Redesigning a Three-Helix Minibinder Against a Histidine Kinase

The target is a histidine kinase from Hymenobacter, and the chain shown may be only one domain of it. The binder is a 77-residue minibinder made of three helices. Every structure and every outcome here is computed: a prediction model scored each interface, and nothing was measured in the lab.

Target sequence: MALTSFAFQQARVKLVLFKSRLRSVLYGVREAEPELFSIRDNPLGQWIQATLKPALRASTDVRDLEHLVQQMLQTGQDLATRYSRGQIEESRADLELVNAFATQIEVVLTRLEAGVKLAA

Starting design: MKSRKERLEERLKDFAERLRRLAKSNKDLRELFEEQEEEIEVLMKLLESTDDPNMGDWIEELEKDRLAIIEEVRRRR

Here is the predicted structure of the unmutated complex.
């Protein structure tokens, strides 16, 4: 699969959808499915494996992106666990931790996209 | 005649306007509405550069979940 601006926008949509689904979990609207927090099963994690890595060989930015996504997913899992244990308001307040990882992920996605455009 | 992308953009704009009306009538929920507006703005911008076949399903899911969250917060007040 070729790596284009379209592919990076797919990643950004998957990032927004993760944040949206996590908020739904912390408000009791959806159950916390294990797949949401697994880098193997999460759509953004799958995009890294199926689209990003095949098109861009190992690099510092690719490793940083994967690491940030792992951290975001782990943080989300921790919040869902705290929510299920009755720390409802605390888990909702700490969504800002997930937002911080998402911002860093966006920075790296933009840097990777810029690098691909320059090499083309 | 409107393209699929144009229809999705209009759907998101309509939803953003609904959120603004809800924010005027529910100032205790203002932070929630502001975050939802930001998410919609990101999706509208992404629609400018993509035509993903799943976008309609994702927008529908987002709208449904956002309204359900609003109702859950109202119920607990």

In the starting pose, the binder lays helices 2 and 3 against the target's helical stretch from F6 to Y27 and the loop that follows, G28 to R30. The centre is greasy. Binder residues V42, L43, L46 and W58 cover target residues V13, V16 and L17, while I69 and V73 sit at Y27. Charged pairs frame this core: binder E35 with target R23, E61 with R21, and D65 with R30. Each variant below is built on the incumbent, the best design so far, and replaces it only if it is predicted to do better.

1. The first variant is L46Y/D52S/E72K. On helix 2, L46 packs against target Q9, R12 and V13; in the loop, D52 hydrogen-bonds to Q10; on helix 3, E72 only grazes Y27. Scoring of L46Y/D52S/E72K against the target places it about level with the incumbent, which stays. In the new model Y46 keeps Q9 and R12 but loses V13, S52 has no steady partner, and K72 hydrogen-bonds to the backbone of Y27 and G28. Gains and losses may simply offset each other, though the set cannot show which matters.

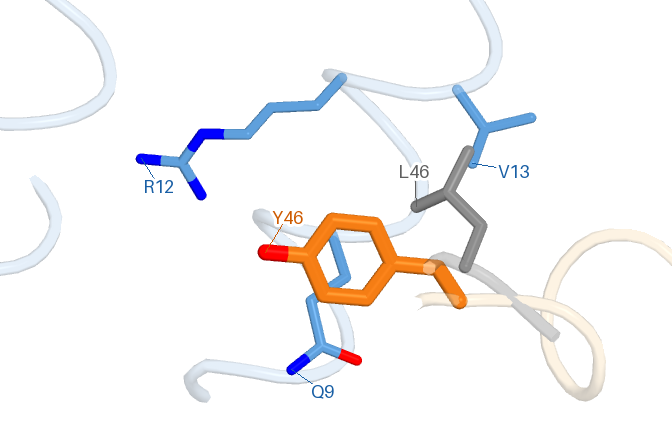
L46Y on the binder, with the old side chain in gray, the new one in orange and target residues Q9, R12 and V13 in blue. Each close-up shows one of several predicted models, with close polar atoms joined by dashes; the text counts only contacts that most of the models share.

2. The next variant is S49E/I69H/V73W. S49, near the end of helix 2, hydrogen-bonds to target Q9. On helix 3, I69 packs on R23, Y27 and V29, and V73 on Y27. In silico, S49E/I69H/V73W should lower affinity for the target, by a wide margin, so the incumbent stays. The model finds no placement it trusts, so there are no new contacts to read. One plausible factor is that histidine is more polar than the isoleucine it replaces among these neighbours.

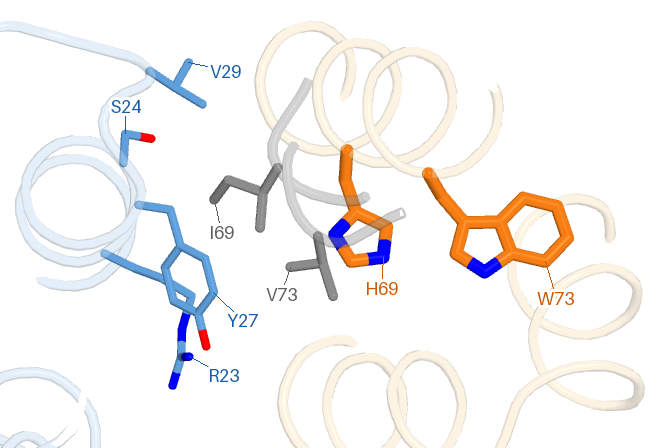
I69H and V73W on the binder, near target residues R23, S24, Y27 and V29.

3. Here a single substitution, R76M, falls near the end of helix 3, where R76 lies close to target R92, positive beside positive. R76M leaves the binder a weaker one by prediction, and the incumbent is kept. That is surprising, since methionine removes an apparent repulsion. With no reliable pose for the variant, the contacts do not explain the result.

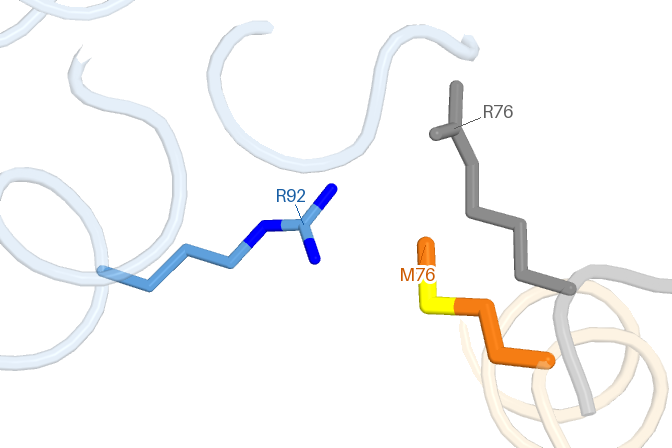
R76M on the binder, near target residue R92.

4. This variant is E35N/D51Y/L62I. E35 on helix 2 forms a salt bridge with target R23; D51 in the loop is only marginally in touch with F6, and L62 on helix 3 with S20. E35N/D51Y/L62I in the binder: likely better than the incumbent, so all three substitutions are carried forward. N35 now just brushes R23, the backbone of Y51 hydrogen-bonds to Q10, and I62 packs on S20. The new contacts may outweigh the lost salt bridge, but the three changes cannot be credited separately.

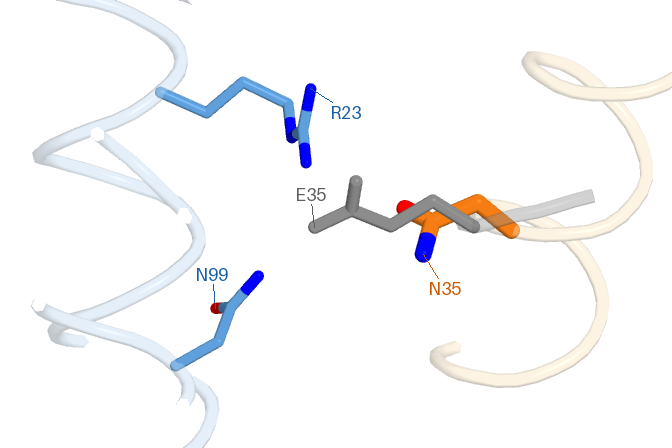
E35N on the binder, near target residues R23 and N99.

5. L46I tests one greasy side chain against another at the helix 2 position that packs on target Q9, R12 and V13. In the L46I variant, the binder's predicted hold on the target is essentially unchanged, and the incumbent stays. I46 touches the same three residues. Leucine and isoleucine are similar in size and greasiness, which probably accounts for the tie.

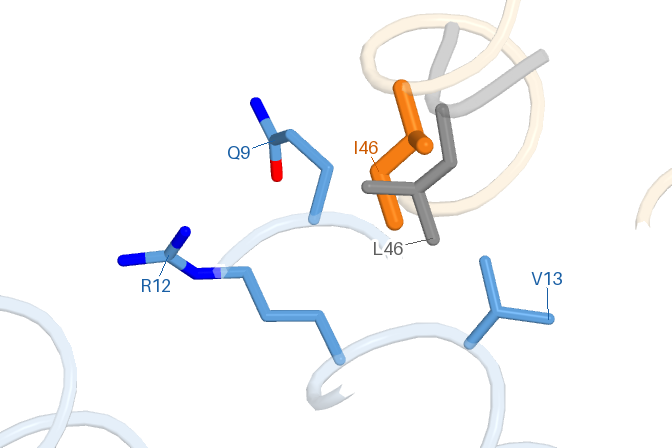
L46I on the binder, near target residues Q9, R12 and V13.

6. R76K returns to the end of helix 3, where the incumbent's R76 still sits close to the like-charged R92 of the target. For variant R76K, predicted affinity is at parity, and the incumbent stays. K76 has no steady target contact; elsewhere, binder E39 gains a salt bridge with K19. Lysine preserves the positive charge of arginine, which may be why little changes.

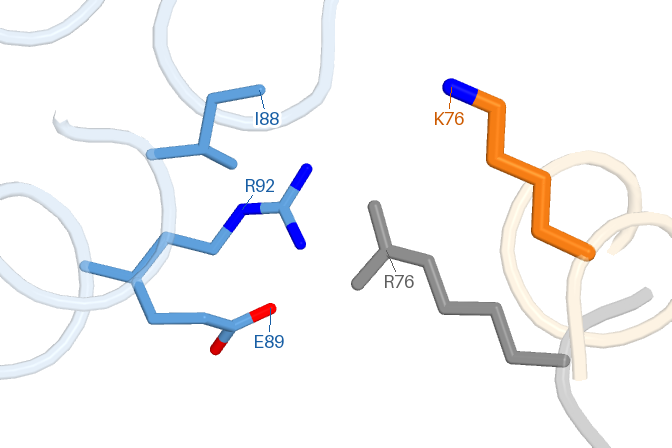
R76K on the binder, near target residues I88, E89 and R92.

7. D65S/I69T/V73M changes three positions along helix 3. D65 hydrogen-bonds to target S24, packs on S24 and V29, and forms a salt bridge with R30; I69 packs on R23, Y27 and V29; V73 packs on Y27. Scoring of D65S/I69T/V73M against the target places it far below the incumbent, which stays. No dependable pose emerges. Serine has no charge with which to answer R30, a likely part of the problem, but the three effects cannot be separated.

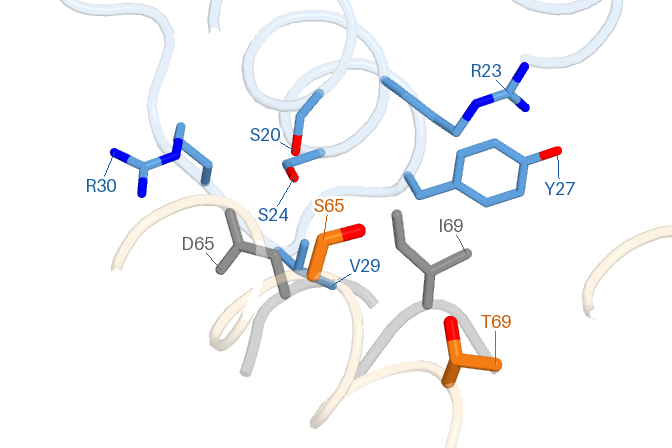
D65S and I69T on the binder, near target residues S20, R23, S24, Y27, V29 and R30.

8. S49A/D52N/R76G touches helix 2, the loop and helix 3. S49 hydrogen-bonds to target Q9, D52 forms a salt bridge with K14, and R76 sits near R92. In silico, S49A/D52N/R76G should lower affinity for the target, and the incumbent stays. A49 scarcely meets Q9, N52 packs on F6 instead of pairing with K14, and G76 touches nothing steadily. Alanine lacks the hydroxyl and asparagine the charge behind the two lost polar contacts, so either loss could contribute.

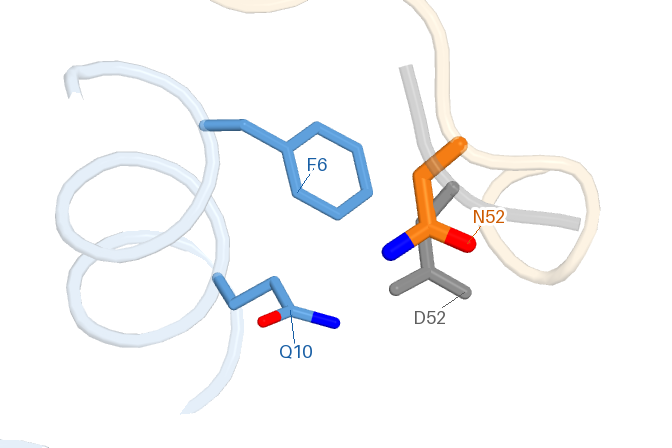
D52N on the binder, near target residues F6 and Q10.

9. S49G is a lone substitution at the same helix 2 serine, which hydrogen-bonds to target Q9. S49G leaves the binder a weaker one, according to the model, so the incumbent remains. G49 has only a glancing contact with Q9, and binder E61 no longer packs on R30. Glycine has no side chain to offer Q9, so the missing hydrogen bond is a reasonable suspect.

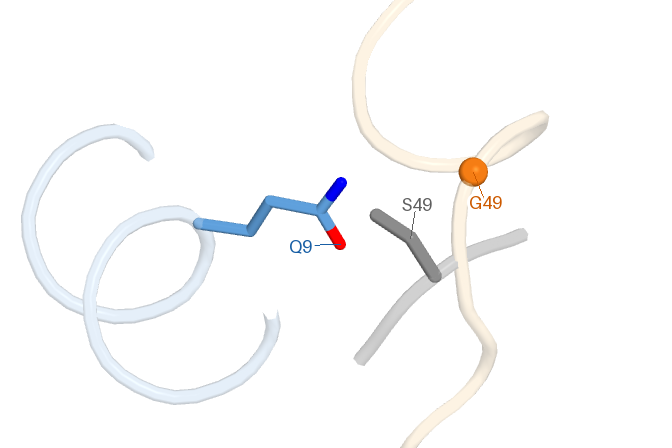
S49G on the binder, near target residue Q9.

10. N35Q/Y51N/D65H is next. N35 barely reaches target R23, the backbone of Y51 hydrogen-bonds to Q10, and D65 contacts S24 and V29 while forming a salt bridge with R30. N35Q/Y51N/D65H in the binder: likely much poorer than the incumbent, which stays. The model commits to no pose. Histidine lacks aspartate's negative charge, so a weaker match to R30 is one possible cause among three changes.

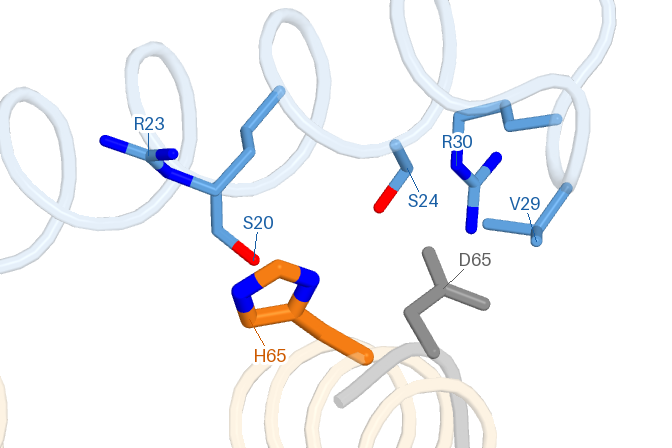
D65H on the binder, near target residues S20, R23, S24, V29 and R30.

11. I69F acts alone on helix 3, where I69 packs on target R23, Y27 and V29. In the I69F variant, the binder's hold on the target is predicted to be far weaker, and the incumbent stays. Again there is no trustworthy pose. Phenylalanine is greasy too, so greasiness alone does not seem to be enough; its larger ring may not fit here.

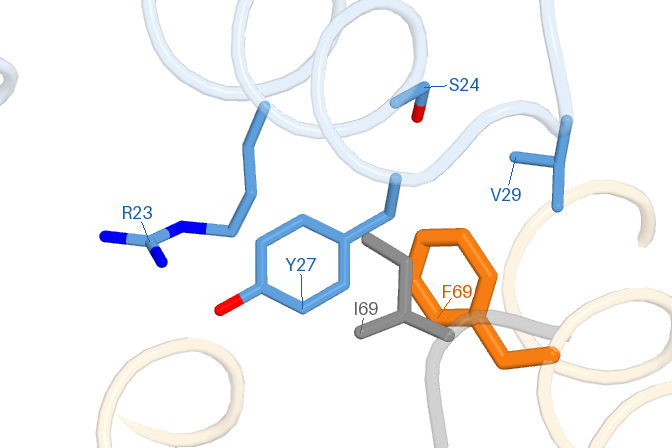
I69F on the binder, near target residues R23, S24, Y27 and V29.

12. M55L changes the start of helix 3, where M55 packs on target V13. For variant M55L, the model predicts a large gain in affinity, and L55 is carried forward. Yet L55 itself only skims V13. L32 gains a backbone hydrogen bond to R23 and packs on it, while L46, T50 and I62 each give up a contact. This mixed picture does not explain so large a gain.

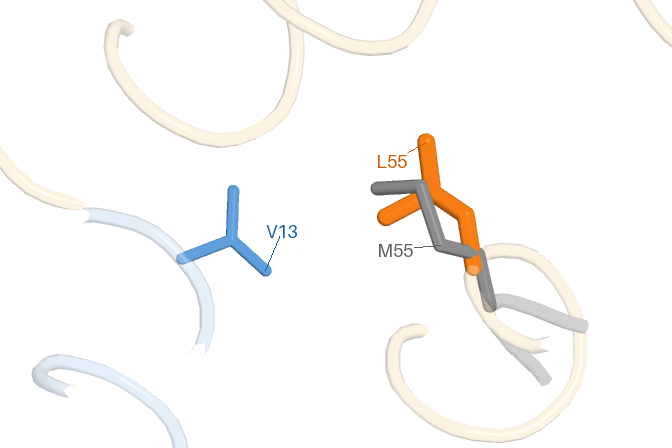
M55L on the binder, near target residue V13.

13. N35Q/L46D/I62T is built on that new incumbent. N35 now lies at the edge of target N99, L46 packs on Q9, Q10 and V13, and I62 packs on L17. Scoring of N35Q/L46D/I62T against the target places it far below the incumbent, which stays. The pose shifts: D46 retains only V13, T62 still meets L17, and L32 loses its contacts with R23 and Y27. A charged aspartate suits greasy V13 poorly, which may contribute.

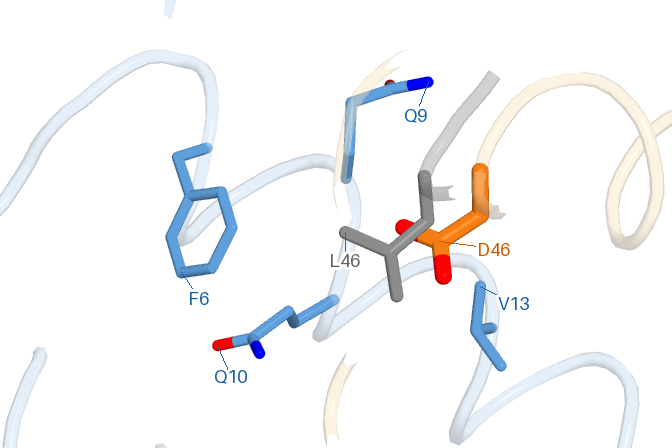
L46D on the binder, near target residues F6, Q9, Q10 and V13.

14. L43F/L55F/D65H puts two aromatic rings near target V13, on which L43 packs and which L55 barely meets. It also replaces D65, the partner of S24, V29 and R30. In silico, L43F/L55F/D65H should lower affinity for the target severely, so the incumbent stays. With no confident placement, the contacts cannot apportion blame. Losing the negative charge opposite R30 is one candidate.

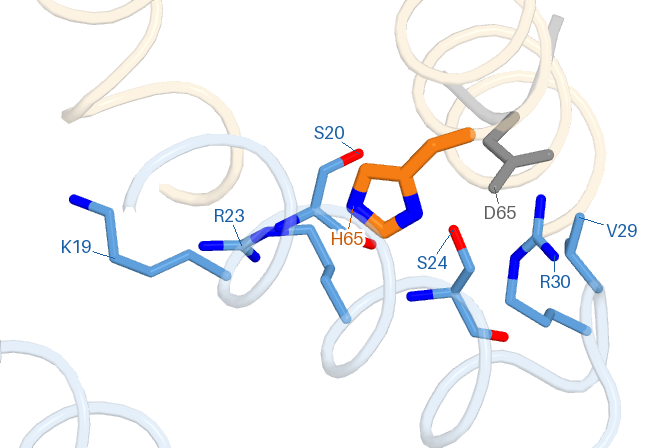
D65H on the binder, near target residues K19, S20, R23, S24, V29 and R30.

15. S49K/T50V/W58L follows. S49 and T50 both pack on target F6 in this incumbent, and W58 on helix 3 packs on V13, K14 and L17. S49K/T50V/W58L leaves the binder a much weaker one by prediction, and the incumbent stays. V50 holds F6 and adds Q9, K49 hardly touches Q9, and L58 loses L17. Leucine is smaller than tryptophan and may cover the greasy patch less fully.

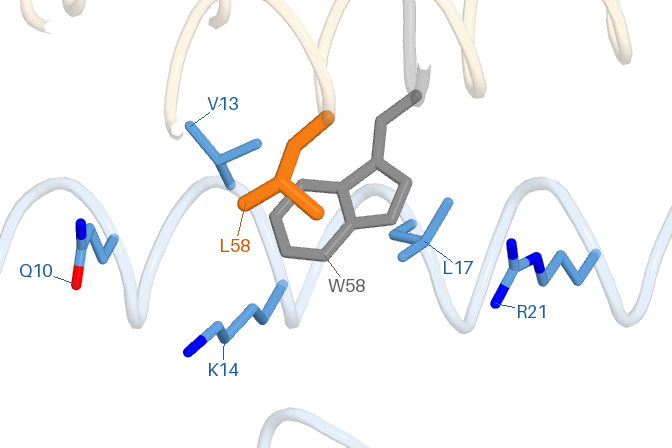
W58L on the binder, near target residues Q10, V13, K14, L17 and R21.

16. L43W/A68S/E72K spans helices 2 and 3. L43 packs on target V13, A68 on V29, and E72 lies at the fringe of Y27. L43W/A68S/E72K in the binder: likely far better than the incumbent, so all three are carried forward. The pose shifts. W43 packs on V13, V16 and L17 and hydrogen-bonds to S20; S68 keeps V29; K72 hydrogen-bonds to the backbone of Y27. Tryptophan's large greasy surface suits this patch, but the gain belongs to the set.

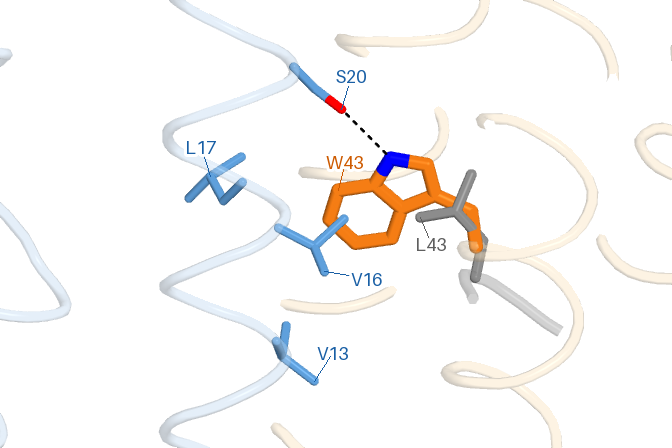
L43W on the binder, near target residues V13, V16, L17 and S20.

17. W58L is now tried alone, against an incumbent whose W58 packs on target V13, K14 and L17. In the W58L variant, the binder's hold on the target is predicted to be far weaker, and the incumbent stays. The model adopts a different pose, with L58 on Q10 and V13. The smaller side chain probably cannot replace tryptophan's broad contact.

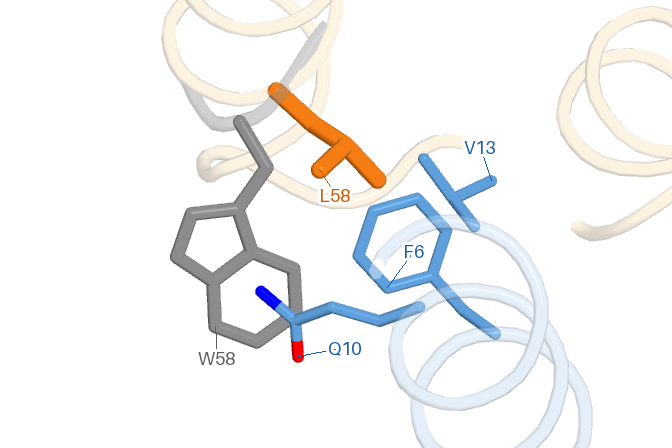
W58L on the binder, near target residues F6, Q10 and V13.

18. S25K/W58L/D65E combines a helix 1 residue with no steady target contact, the same tryptophan, and D65, which hydrogen-bonds to target S24 and packs on S24 and V29. For variant S25K/W58L/D65E, the model predicts a large loss of affinity, and the incumbent stays. No credible pose results. W58L is costly on its own, so it may account for much of this; the effect of D65E remains unknown.

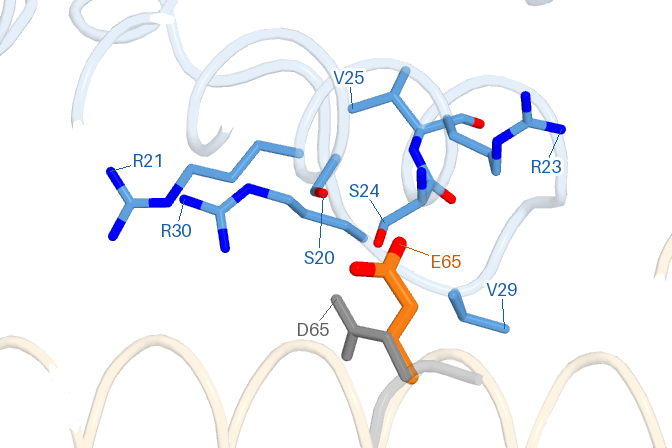
D65E on the binder, near target residues S20, R21, R23, S24, V25, V29 and R30.

The overall best is therefore the variant from paragraph 16, which carries L43W, A68S and E72K on top of E35N, D51Y, L62I and M55L. It is predicted to bind far better than the starting design.

Final design: MKSRKERLEERLKDFAERLRRLAKSNKDLRELFENQEEEIEVWMKLLESTYDPNLGDWIEEIEKDRLSIIEKVRRRR

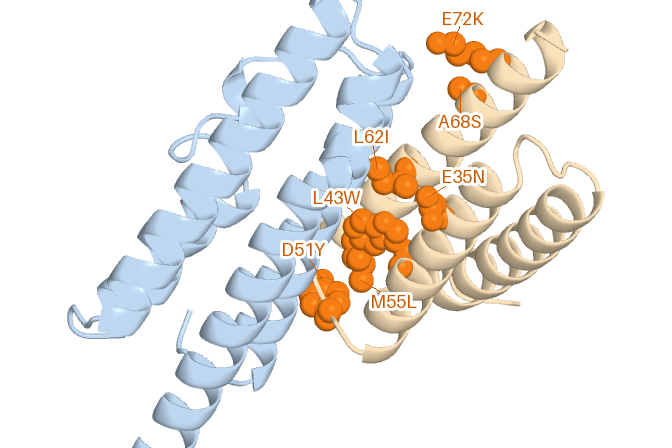
The whole final complex, with the target in pale blue, the binder in pale orange and the side chains that differ from the start as orange spheres.

What does this target want from a binder? The predictions favor a broad greasy core over V13, V16 and L17. At position 58, tryptophan is the clearest requirement: leucine costs heavily, even alone. Tryptophan at 43 belongs to a strongly favored set, though its own share is untested. Position 46 accepts leucine or isoleucine, while aspartate appears only in a failing set. At 55, leucine is favored over methionine, for reasons the contacts leave open.

Toward Y27 and V29, position 69 favors isoleucine. Phenylalanine fails alone, and histidine and threonine fail in company, so both bulk and polarity are risky. Around this core, polar partners should match. Serine at 49 suits Q9, and glycine is worse even alone. Aspartate at 65 suits S24 and can pair with R30; every set that replaces it fares far worse, but no variant isolates it. At 76, arginine and lysine are level, whereas methionine is worse, so keeping a positive charge is the safer choice.